User: The target is the CENP-V/GFA domain-containing protein from Caulobacterales, and the binder is a 78-residue minibinder.
Target sequence: MSQPAEPFSATGRCLCGQVSWGVTGRLPPVGFCHCSQCRRVSGTGSNAVLSVKADRLVWLSGETALKAYALPSGWSTTFCETCGCPTPHLGPHGRWFVPAGSLDDQPDLAIAGHIFVADKPGWAVIGDEAPRFPAWPPKA
Starting binder sequence: GKKKLSKKERKKLFIAFIQEMYEAIAEAAEERGMSQEEVMDIAFDMEDELAEMIAEASSADEAEEAMRIIMQKIRSYQ

Predicted starting complex, target first:
């Protein structure tokens, strides 16, 4: 496995370790989406992701072990074929959505905010002071 | 002389600025009739810029100047 020209700012992996990746450059803040689709993908009260520019994600292992699930609408997600763990997936406009919970060292990331909070289940608690929006986009 | 920013000060600035940034994005979106996808794209780009500028700023004054530049970009977004 070759290393990139600059060191990784973070690395991550699926539960079984077959799929792993590195992120170069400055880490973006974490965003939380509380809509029902994101809750189903994550299995908890929200989906927490880093939106990483396409050229800043490097697969370290297991890219060929990814599977995708796609709806007719074009929405999709990816996961490890072996353990089912969500993995970085390529979204629109050249960005990887990286599951924040899968990062190895769990750096102290800034939080950008919470969208679709109107759909948040009552048992899920937001413990930070980042902006909260009932839906998206925010209203003026 | 400018005082160096502590970790706590950087976090406080980020929270205040990102709130103001999203308000500006919402205003631009309404004025220009931006789609949900367009708003998400500008939000991601500006989040990246804000995080970078806060991390690199040597002082509160530098962070505030960087924020003014971000706000100008949002208001002139096409």
């Amino acid at each position: 496995m070759s290393q990139p020209a600059e060191p990784f700012s973070a690395t991550g992996r699926c539960l079984c370790g077959q799929v792993s990746w590195g992120v170069t450059g400055r880490l973006p803040p974490v965003g939380f989406c509380h809509c029902s689709q994101c809750r189903r993908v994550s299995g908890t009260g929200s989906n927490a992701v880093l939106s990483v520019k396409a050229d800043r994600l490097v697969w370290l292992s297991g890219e060929t072990a990814l599977k995708a699930y796609a709806l007719p609408s074009g929405w999709s997600t990816t996961f490890c074929e072996t353990c089912g763990c969500p993995t970085p997936h390529l979204g629109p406009h050249g960005r990887w959505f990286v599951p924040a919970g899968s990062l190895d060292d769990q750096p102290d990331l800034a939080i950008a905010g919470h969208i679709f909070v109107a759909d948040k289940p009552g048992w899920a608690v937001i413990g930070d002071e980042a902006p909260r929006f009932p839906a998206w986009p925010p209203k003026a | 002389g400018k005082k160096k920013l502590s970790k706590k000060e950087r976090k406080k600035l980020f929270i205040a600025f990102i709130q103001e940034m999203y308000e500006a994005i919402a205003e631009a979106a309404e004025e220009r009739g931006m789609s949900q996808e367009e708003v998400m794209d500008i939000a991601f780009d500006m989040e990246d810029e804000l995080a970078e500028m806060i991390a690199e700023a040597s002082s509160a004054d530098e962070a505030e100047e960087a924020m003014r530049i971000i706000m100008q970009k949002i208001r002139s977004y096409q």
Nothing here is measured: the complexes are modelled, and each binding effect is judged from the modelled structure and how well its interface scores. The starting design is the first parent. In a hypothetical where it acquires E52V, in helix 2, which direction would predicted binding move?

Advisor: Probably nowhere; it is expected to stay flat, so the parent is unchanged. Glu52 of the binder lies against the target's Arg26, and Val52 still does. The parent's model shows no salt bridge here, only contact, which may be why losing the negative charge costs nothing noticeable.

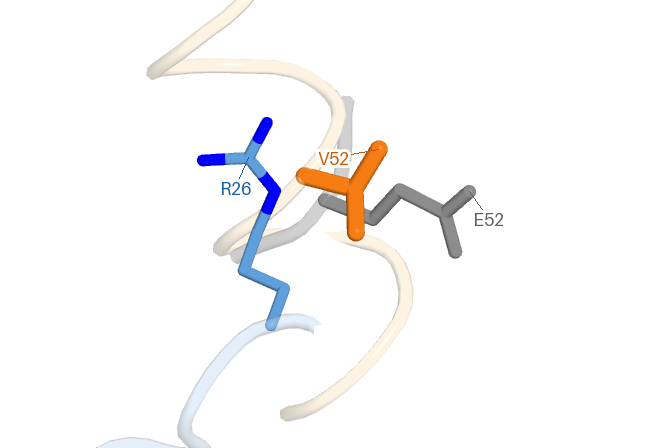
Close-up of E52V beside the target's Arg26, with the old side chain in gray, the new one in orange and the target's residue in blue. In every panel, a dashed line is a polar contact in that particular model; only those that persist from model to model count as bonds in the text.

User: True or false: I18F, in helix 1, would cost the parent some of its predicted binding.

Advisor: True, and the predicted loss is large, so I18F is not kept. In the parent, Ile18 sits against the target's Ala112 and Pro131. With Phe18 the model no longer places the binder with any confidence, so there are no new contacts to compare. A likely reason is size: the phenylalanine ring needs more room than isoleucine does.

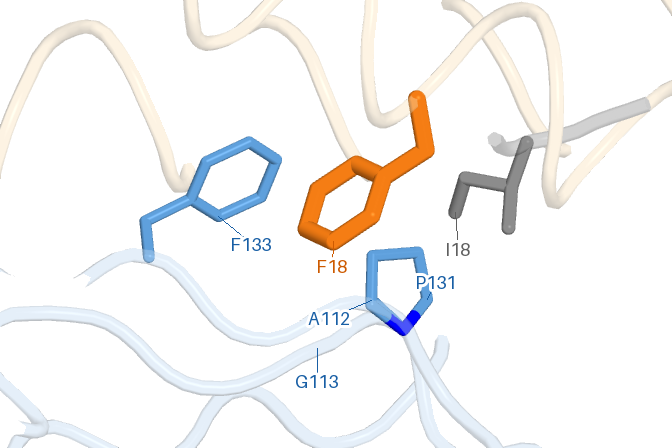
Close-up of I18F with the target's Ala112, Gly113, Pro131 and Phe133.

User: Tag the Y22H variant, another helix 1 edit, with one of: better, worse, tie.

Advisor: Worse, by prediction, and the parent stays. Tyr22 touches three target residues: Pro131, Phe133 and Trp136. His22 keeps only Phe133. Elsewhere, the salt bridge from the binder's Lys7 to the target's Asp108 disappears, as does the contact between the binder's Ala26 and the target's Ala140. Histidine is smaller and more polar than tyrosine, so it probably offers less to this largely nonpolar, aromatic patch.

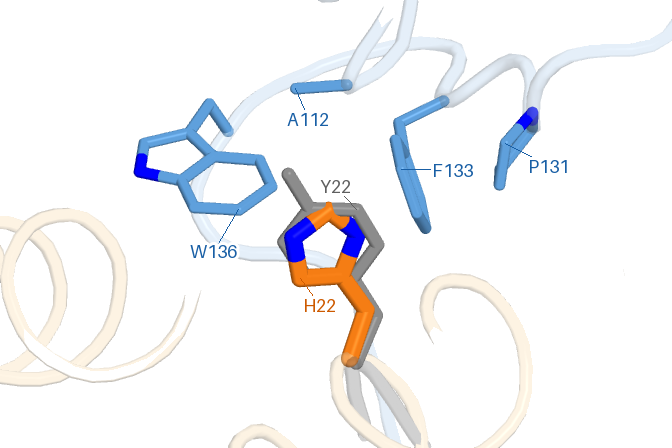
Close-up of Y22H with the target's Ala112, Pro131, Phe133 and Trp136.

User: Does the Q36N variant, at the start of helix 2, lose or gain predicted affinity relative to the parent?

Advisor: Neither; it is a predicted tie, and the parent carries on without it. Gln36 touches the target's Trp136 and Pro137, while the shorter Asn36 reaches only Pro137. The side chain remains polar and uncharged, and the lost touch on Trp136 seems to have mattered little in this pose.

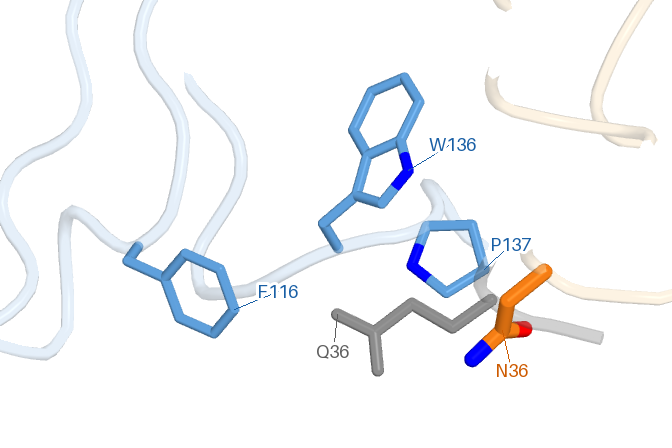
Close-up of Q36N with the target's Phe116, Trp136 and Pro137.

User: In a hypothetical where the parent acquires A43E, in helix 2, which direction would predicted binding move?

Advisor: Probably neither up nor down, so the parent remains as it was. Ala43 touches the target's Trp136; Glu43 touches Pro137 instead. Other contacts change too. The binder's Lys11 gains a salt bridge with the target's Asp108, while Tyr22 lets go of Trp136, Ala26 of Ala140 and Gln36 of Pro137. These gains and losses may roughly cancel, though the contacts alone can't prove it.

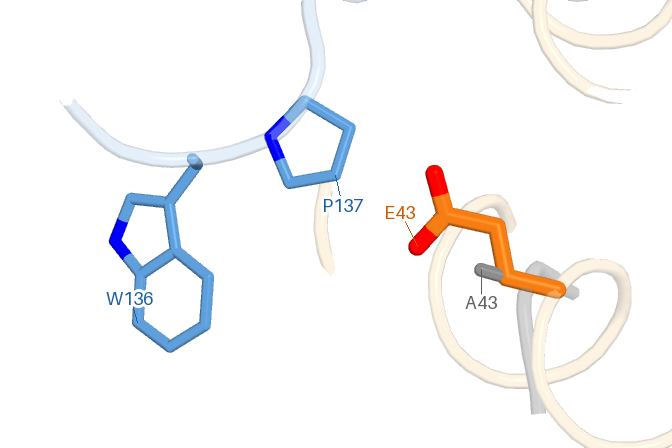
Close-up of A43E with the target's Trp136 and Pro137.

User: True or false: Y22V would cost the parent some of its predicted binding.

Advisor: True, and heavily; the parent keeps Tyr22. Its contacts with the target's Pro131, Phe133 and Trp136 have no counterpart to compare, because the Val22 model gives no trustworthy placement of the binder. Valine is small and has no aromatic ring, so it probably can't cover the surface that tyrosine does. That agrees with His22, which was also predicted to be worse, though by less.

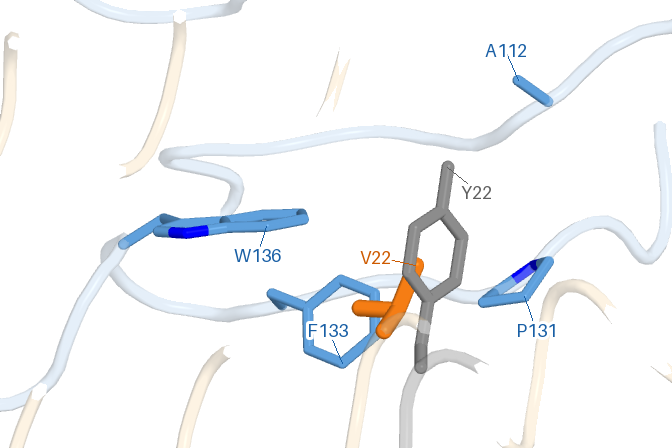
Close-up of Y22V with the target's Ala112, Pro131, Phe133 and Trp136.

User: Tag the F14K variant, in helix 1, with one of: better, worse, tie.

Advisor: Worse, by a wide predicted margin, so Phe14 stays in the parent. It rests on the target's Pro29 and Ala110, both nonpolar. Once lysine replaces it, the modelled complex is too uncertain to read. The likely problem is a positive charge placed where the surroundings offer it no partner.

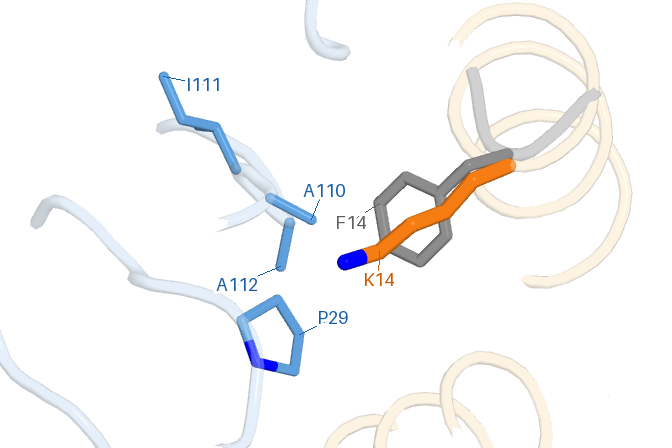
Close-up of F14K, laid onto the earlier design's pose, with the target's Pro29, Ala110, Ile111 and Ala112.

User: Does the Q36Y variant lose or gain predicted affinity relative to the parent?

Advisor: It loses affinity, and the predicted drop is large. The parent keeps Gln36, with its contacts to the target's Trp136 and Pro137. The Tyr36 model doesn't settle on a dependable arrangement. Tyrosine is much bulkier than glutamine, so crowding is a reasonable guess, but with no reliable contacts it can't be checked.

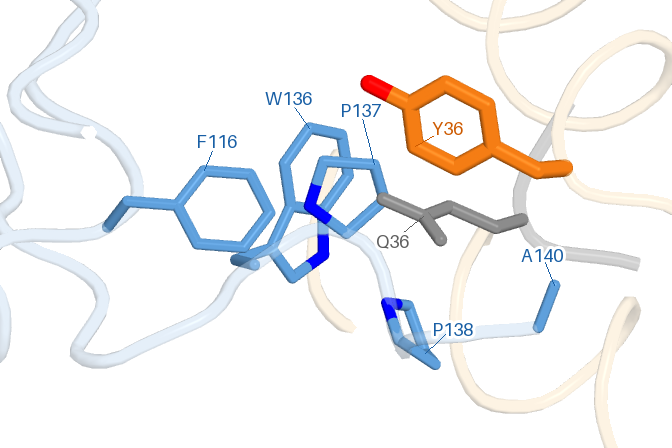
Close-up of Q36Y with the target's Phe116, Trp136, Pro137, Pro138 and Ala140.

User: In a hypothetical where the parent acquires F14Y, which direction would predicted binding move?

Advisor: Downward, most likely, and a long way; F14Y is not carried forward. Tyr14 still meets the target's Pro29 but loses Ala110. Farther off, the binder's Ala26 loses Ala140 and Gln36 loses Pro137. Tyrosine keeps the ring and adds a hydroxyl, so the added polarity is the likely fault. That would fit the failure of lysine here as well.

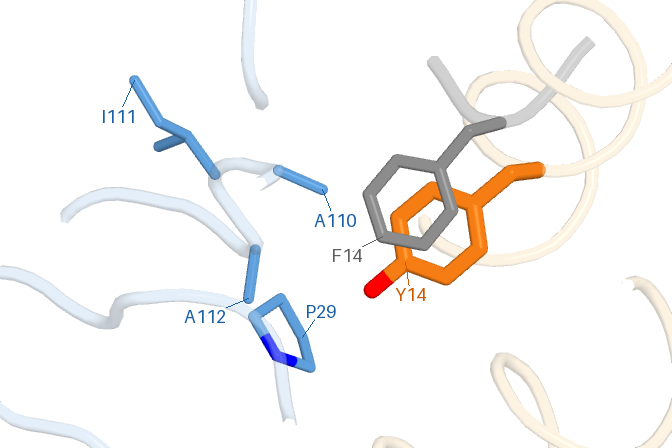
Close-up of F14Y with the target's Pro29, Ala110, Ile111 and Ala112.

User: True or false: F44L, in helix 2, would cost the parent some of its predicted binding.

Advisor: False; it is predicted to gain binding, and by a large margin. F44L is carried forward, and the design that holds it is the new parent. Phe44 lay against the target's Ser51, Arg95 and Phe97. Leu44 keeps Phe97 and adds Gly31 and Val49, a more nonpolar set of neighbors that suits leucine.

The whole binder also shifts. Phe14 trades Ala110 for Ala112, and Tyr22 gains Gly113 and Ile115 while giving up Trp136. The salt bridge between Lys7 and the target's Asp108 is lost. The benefit can't be divided between the new side chain and the new pose.

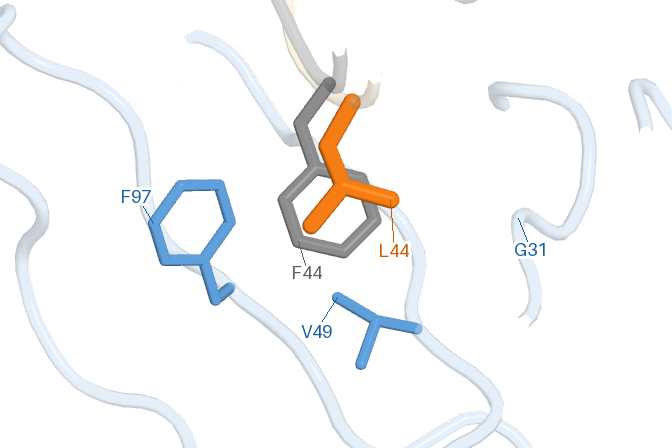
Close-up of F44L, the old binder laid onto the new pose, with the target's Gly31, Val49 and Phe97.

User: Tag the Q36I variant of this new parent with one of: better, worse, tie.

Advisor: Worse, with a large predicted loss, so the parent keeps Gln36. In the shifted pose, Gln36 touches the target's Cys35 and Phe116. Ile36 leaves both and only grazes Trp136 and Pro137. The binder moves again: Tyr22 loses Gly113 and Ile115, and Ala29 loses Trp136. Asp41 gains contact with His93, and Asp45 gains a salt bridge with Arg95, but these don't make up for it. The contacts show what is lost, not why isoleucine sets off the move.

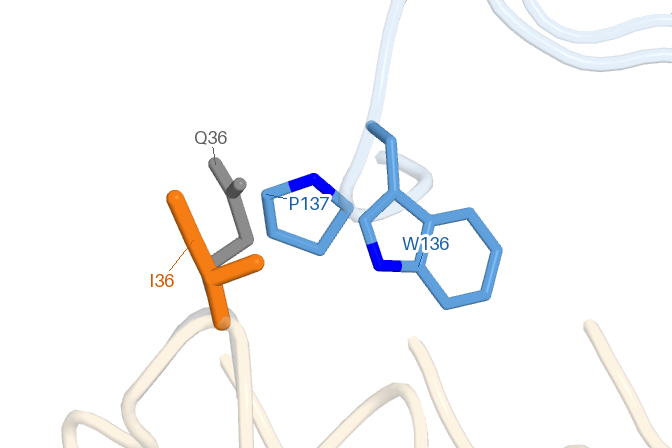
Close-up of Q36I, the old binder laid onto the new pose, with the target's Trp136 and Pro137.

User: Does the Q36E variant lose or gain predicted affinity relative to the parent?

Advisor: It is predicted to lose affinity, plainly but less drastically than Ile36, and the parent stands. Glu36 gives up the target's Cys35 and Phe116 for Pro137. As the pose shifts, Tyr22 loses Gly113 and Ile115 but regains Trp136, Ala29 loses Trp136, and Phe14 gains Ala110. Lys11 forms a salt bridge with the target's Asp108. Glutamate is close to glutamine in size, so its negative charge is the likelier problem.

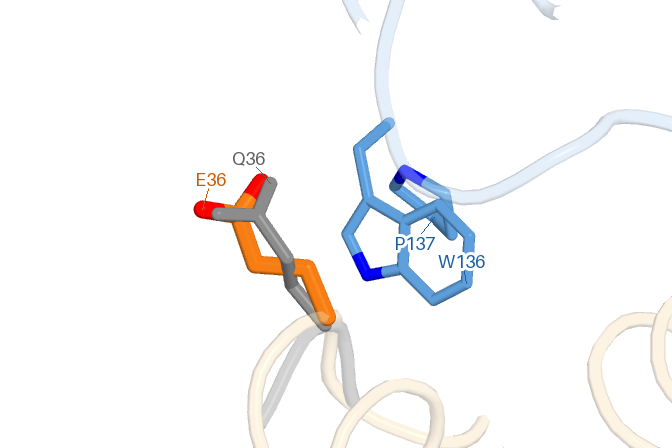
Close-up of Q36E, the old binder laid onto the new pose, with the target's Trp136 and Pro137.

User: In a hypothetical where the parent acquires E52D, which direction would predicted binding move?

Advisor: Downward, most likely, so Glu52 stays in the parent. In this pose it touches the target's Arg26 and forms salt bridges with Lys53 and Arg56. Asp52 has a salt bridge with Arg26 alone. The charge is the same but the side chain is shorter, which probably limits its reach. The pose also shifts: Tyr22 loses Gly113 and Ile115, Phe14 swaps Ala112 for Ala110, and Ala26 picks up Lys139 and Ala140. The shorter side chain may therefore not be the whole story.

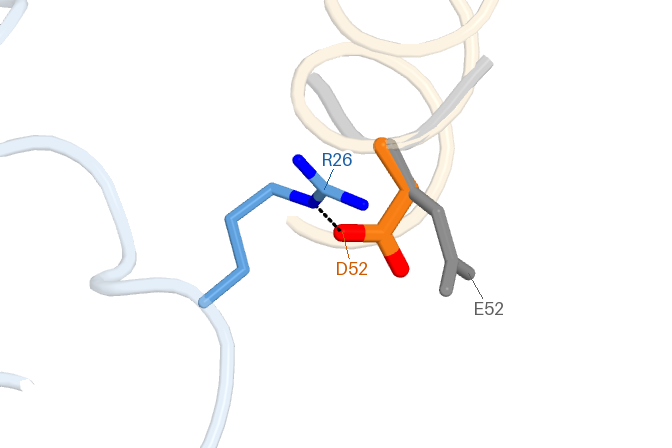
Close-up of E52D, the old binder laid onto the new pose, with the target's Arg26.

User: True or false: A26Y, in helix 1, would cost the parent some of its predicted binding.

Advisor: True, with a large predicted loss; the parent keeps Ala26. Locally the edit adds contacts: Ala26 touches the target's Phe133, and Tyr26 touches Phe133, Trp136 and Pro138. But the binder shifts, and Tyr22 loses Ile115, Gln36 loses Cys35 and Glu37 loses Trp75. New contacts from Phe14 to Ala110 and from Asp41 to His93, the latter with a hydrogen bond, don't compensate. Tyrosine's bulk probably forces the helix out of a better fit.

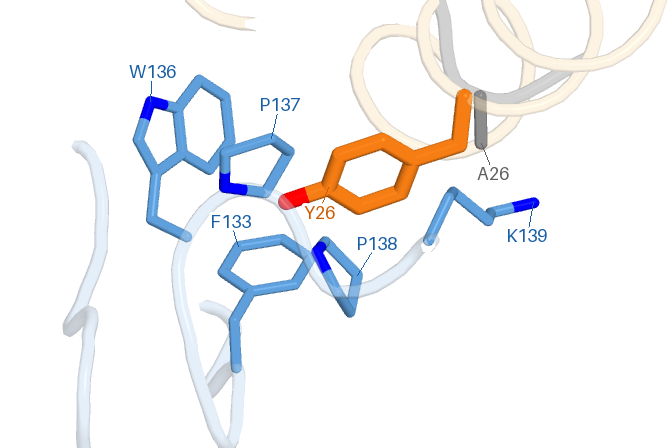
Close-up of A26Y, the old binder laid onto the new pose, with the target's Phe133, Trp136, Pro137, Pro138 and Lys139.

User: Tag the A51T variant, in helix 2, with one of: better, worse, tie.

Advisor: Tie, by prediction, so the parent is unchanged. Ala51 touches the target's Pro29, and so does Thr51. Nearby, the binder's Asp48 gains contact with Pro29, while Tyr22 loses Gly113 and Pro131, and Ala29 loses Trp136. Threonine is only a little larger than alanine and finds no new partner of its own, which fits a flat result.

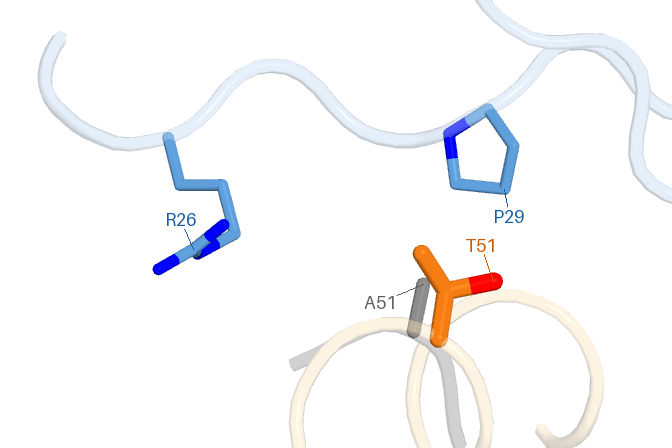
Close-up of A51T with the target's Arg26 and Pro29.

User: Does the I18R variant lose or gain predicted affinity relative to the parent?

Advisor: It loses affinity, with a large predicted drop, and Ile18 remains in the parent. Ile18 still sits against the target's Ala112 and Pro131 in this pose. With Arg18, no reliable binding arrangement emerges. Arginine is longer than isoleucine and charged, and neither trait suits those small, nonpolar neighbors. Phe18 also failed without any charge, so size alone may be enough to cause trouble.

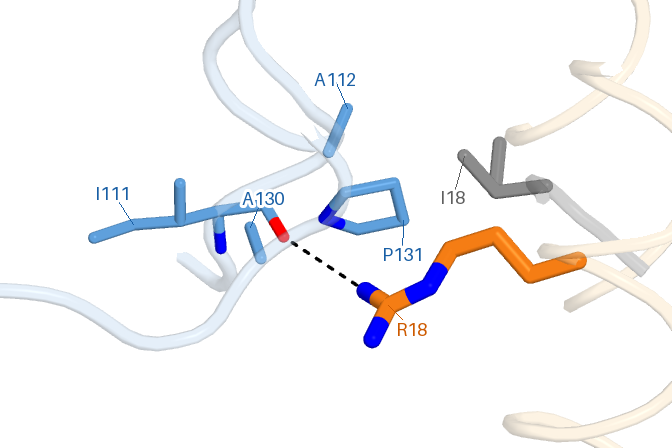
Close-up of I18R with the target's Ile111, Ala112, Ala130 and Pro131.

User: In a hypothetical where the parent acquires A51H, which direction would predicted binding move?

Advisor: Upward, most likely, by a plain margin, and A51H is carried forward into a new parent. His51 keeps the contact with the target's Pro29 and adds Arg26, both touching it and forming a hydrogen bond. Thr51 is polar too, but it touched only Pro29. The larger histidine probably helps by reaching a partner that threonine does not.

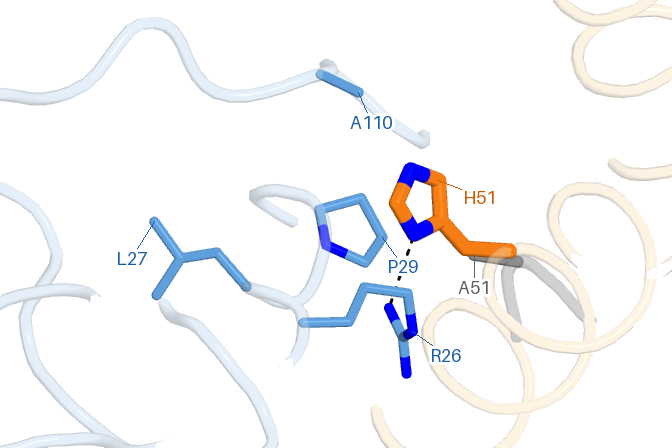
Close-up of A51H with the target's Arg26, Leu27, Pro29 and Ala110.

User: With all the trials told, which design is the overall best?

Advisor: The last parent, which is the starting design plus F44L and A51H. It is predicted to bind far better than the start, and its modelled interface is confident. Whether it binds in reality is unknown.
Final binder sequence: GKKKLSKKERKKLFIAFIQEMYEAIAEAAEERGMSQEEVMDIALDMEDELHEMIAEASSADEAEEAMRIIMQKIRSYQ

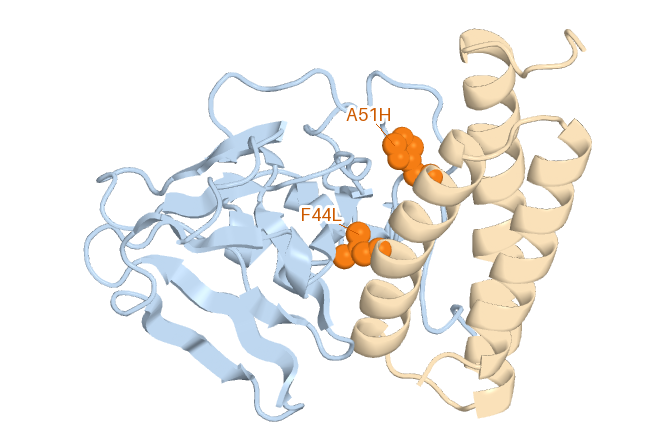
The whole final complex, with the target in pale blue, the binder in pale orange, and the side chains that differ from the start, Leu44 and His51, as orange spheres.

User: What does this target want from a binder?

Advisor: The predictions favor a nonpolar face on helix 1. Position 14 wants phenylalanine against the target's Pro29 and Ala112; lysine and tyrosine both fared far worse. Position 18 wants isoleucine against Ala112 and Pro131, and the larger phenylalanine and arginine both failed. Position 22 wants tyrosine, which in the final model spans Gly113, Ile115, Pro131, Arg132 and Phe133; histidine and valine both lost ground. Position 26 favors small alanine over tyrosine.

On helix 2, leucine at position 44 is favored over phenylalanine, beside Gly31, Val49 and Phe97, though its gain came with a shift of the whole binder. At position 36, nothing tried improved on glutamine: asparagine tied in the starting pose, while tyrosine, isoleucine and glutamate did worse. Position 43 tolerated glutamate in place of alanine, but only the starting pose was tested.

The target's Arg26, Lys53, Arg56 and Arg95 form a positively charged edge that suits acidic or hydrogen-bonding side chains. Histidine at position 51 is favored for reaching Arg26, where threonine gained nothing. Glutamate at position 52 is favored over aspartate in the shifted pose, although valine tied with it in the starting pose, before the salt bridges to Lys53 and Arg56 appeared. Asp48 and Glu49 also form salt bridges here in the final model, but no trial varied them.

What to avoid, by these predictions, is charge or extra bulk on the nonpolar face of helix 1, and any edit judged only by the contacts it adds locally. Tyr26 touched more of the target than Ala26 did, yet the design as a whole came out far worse.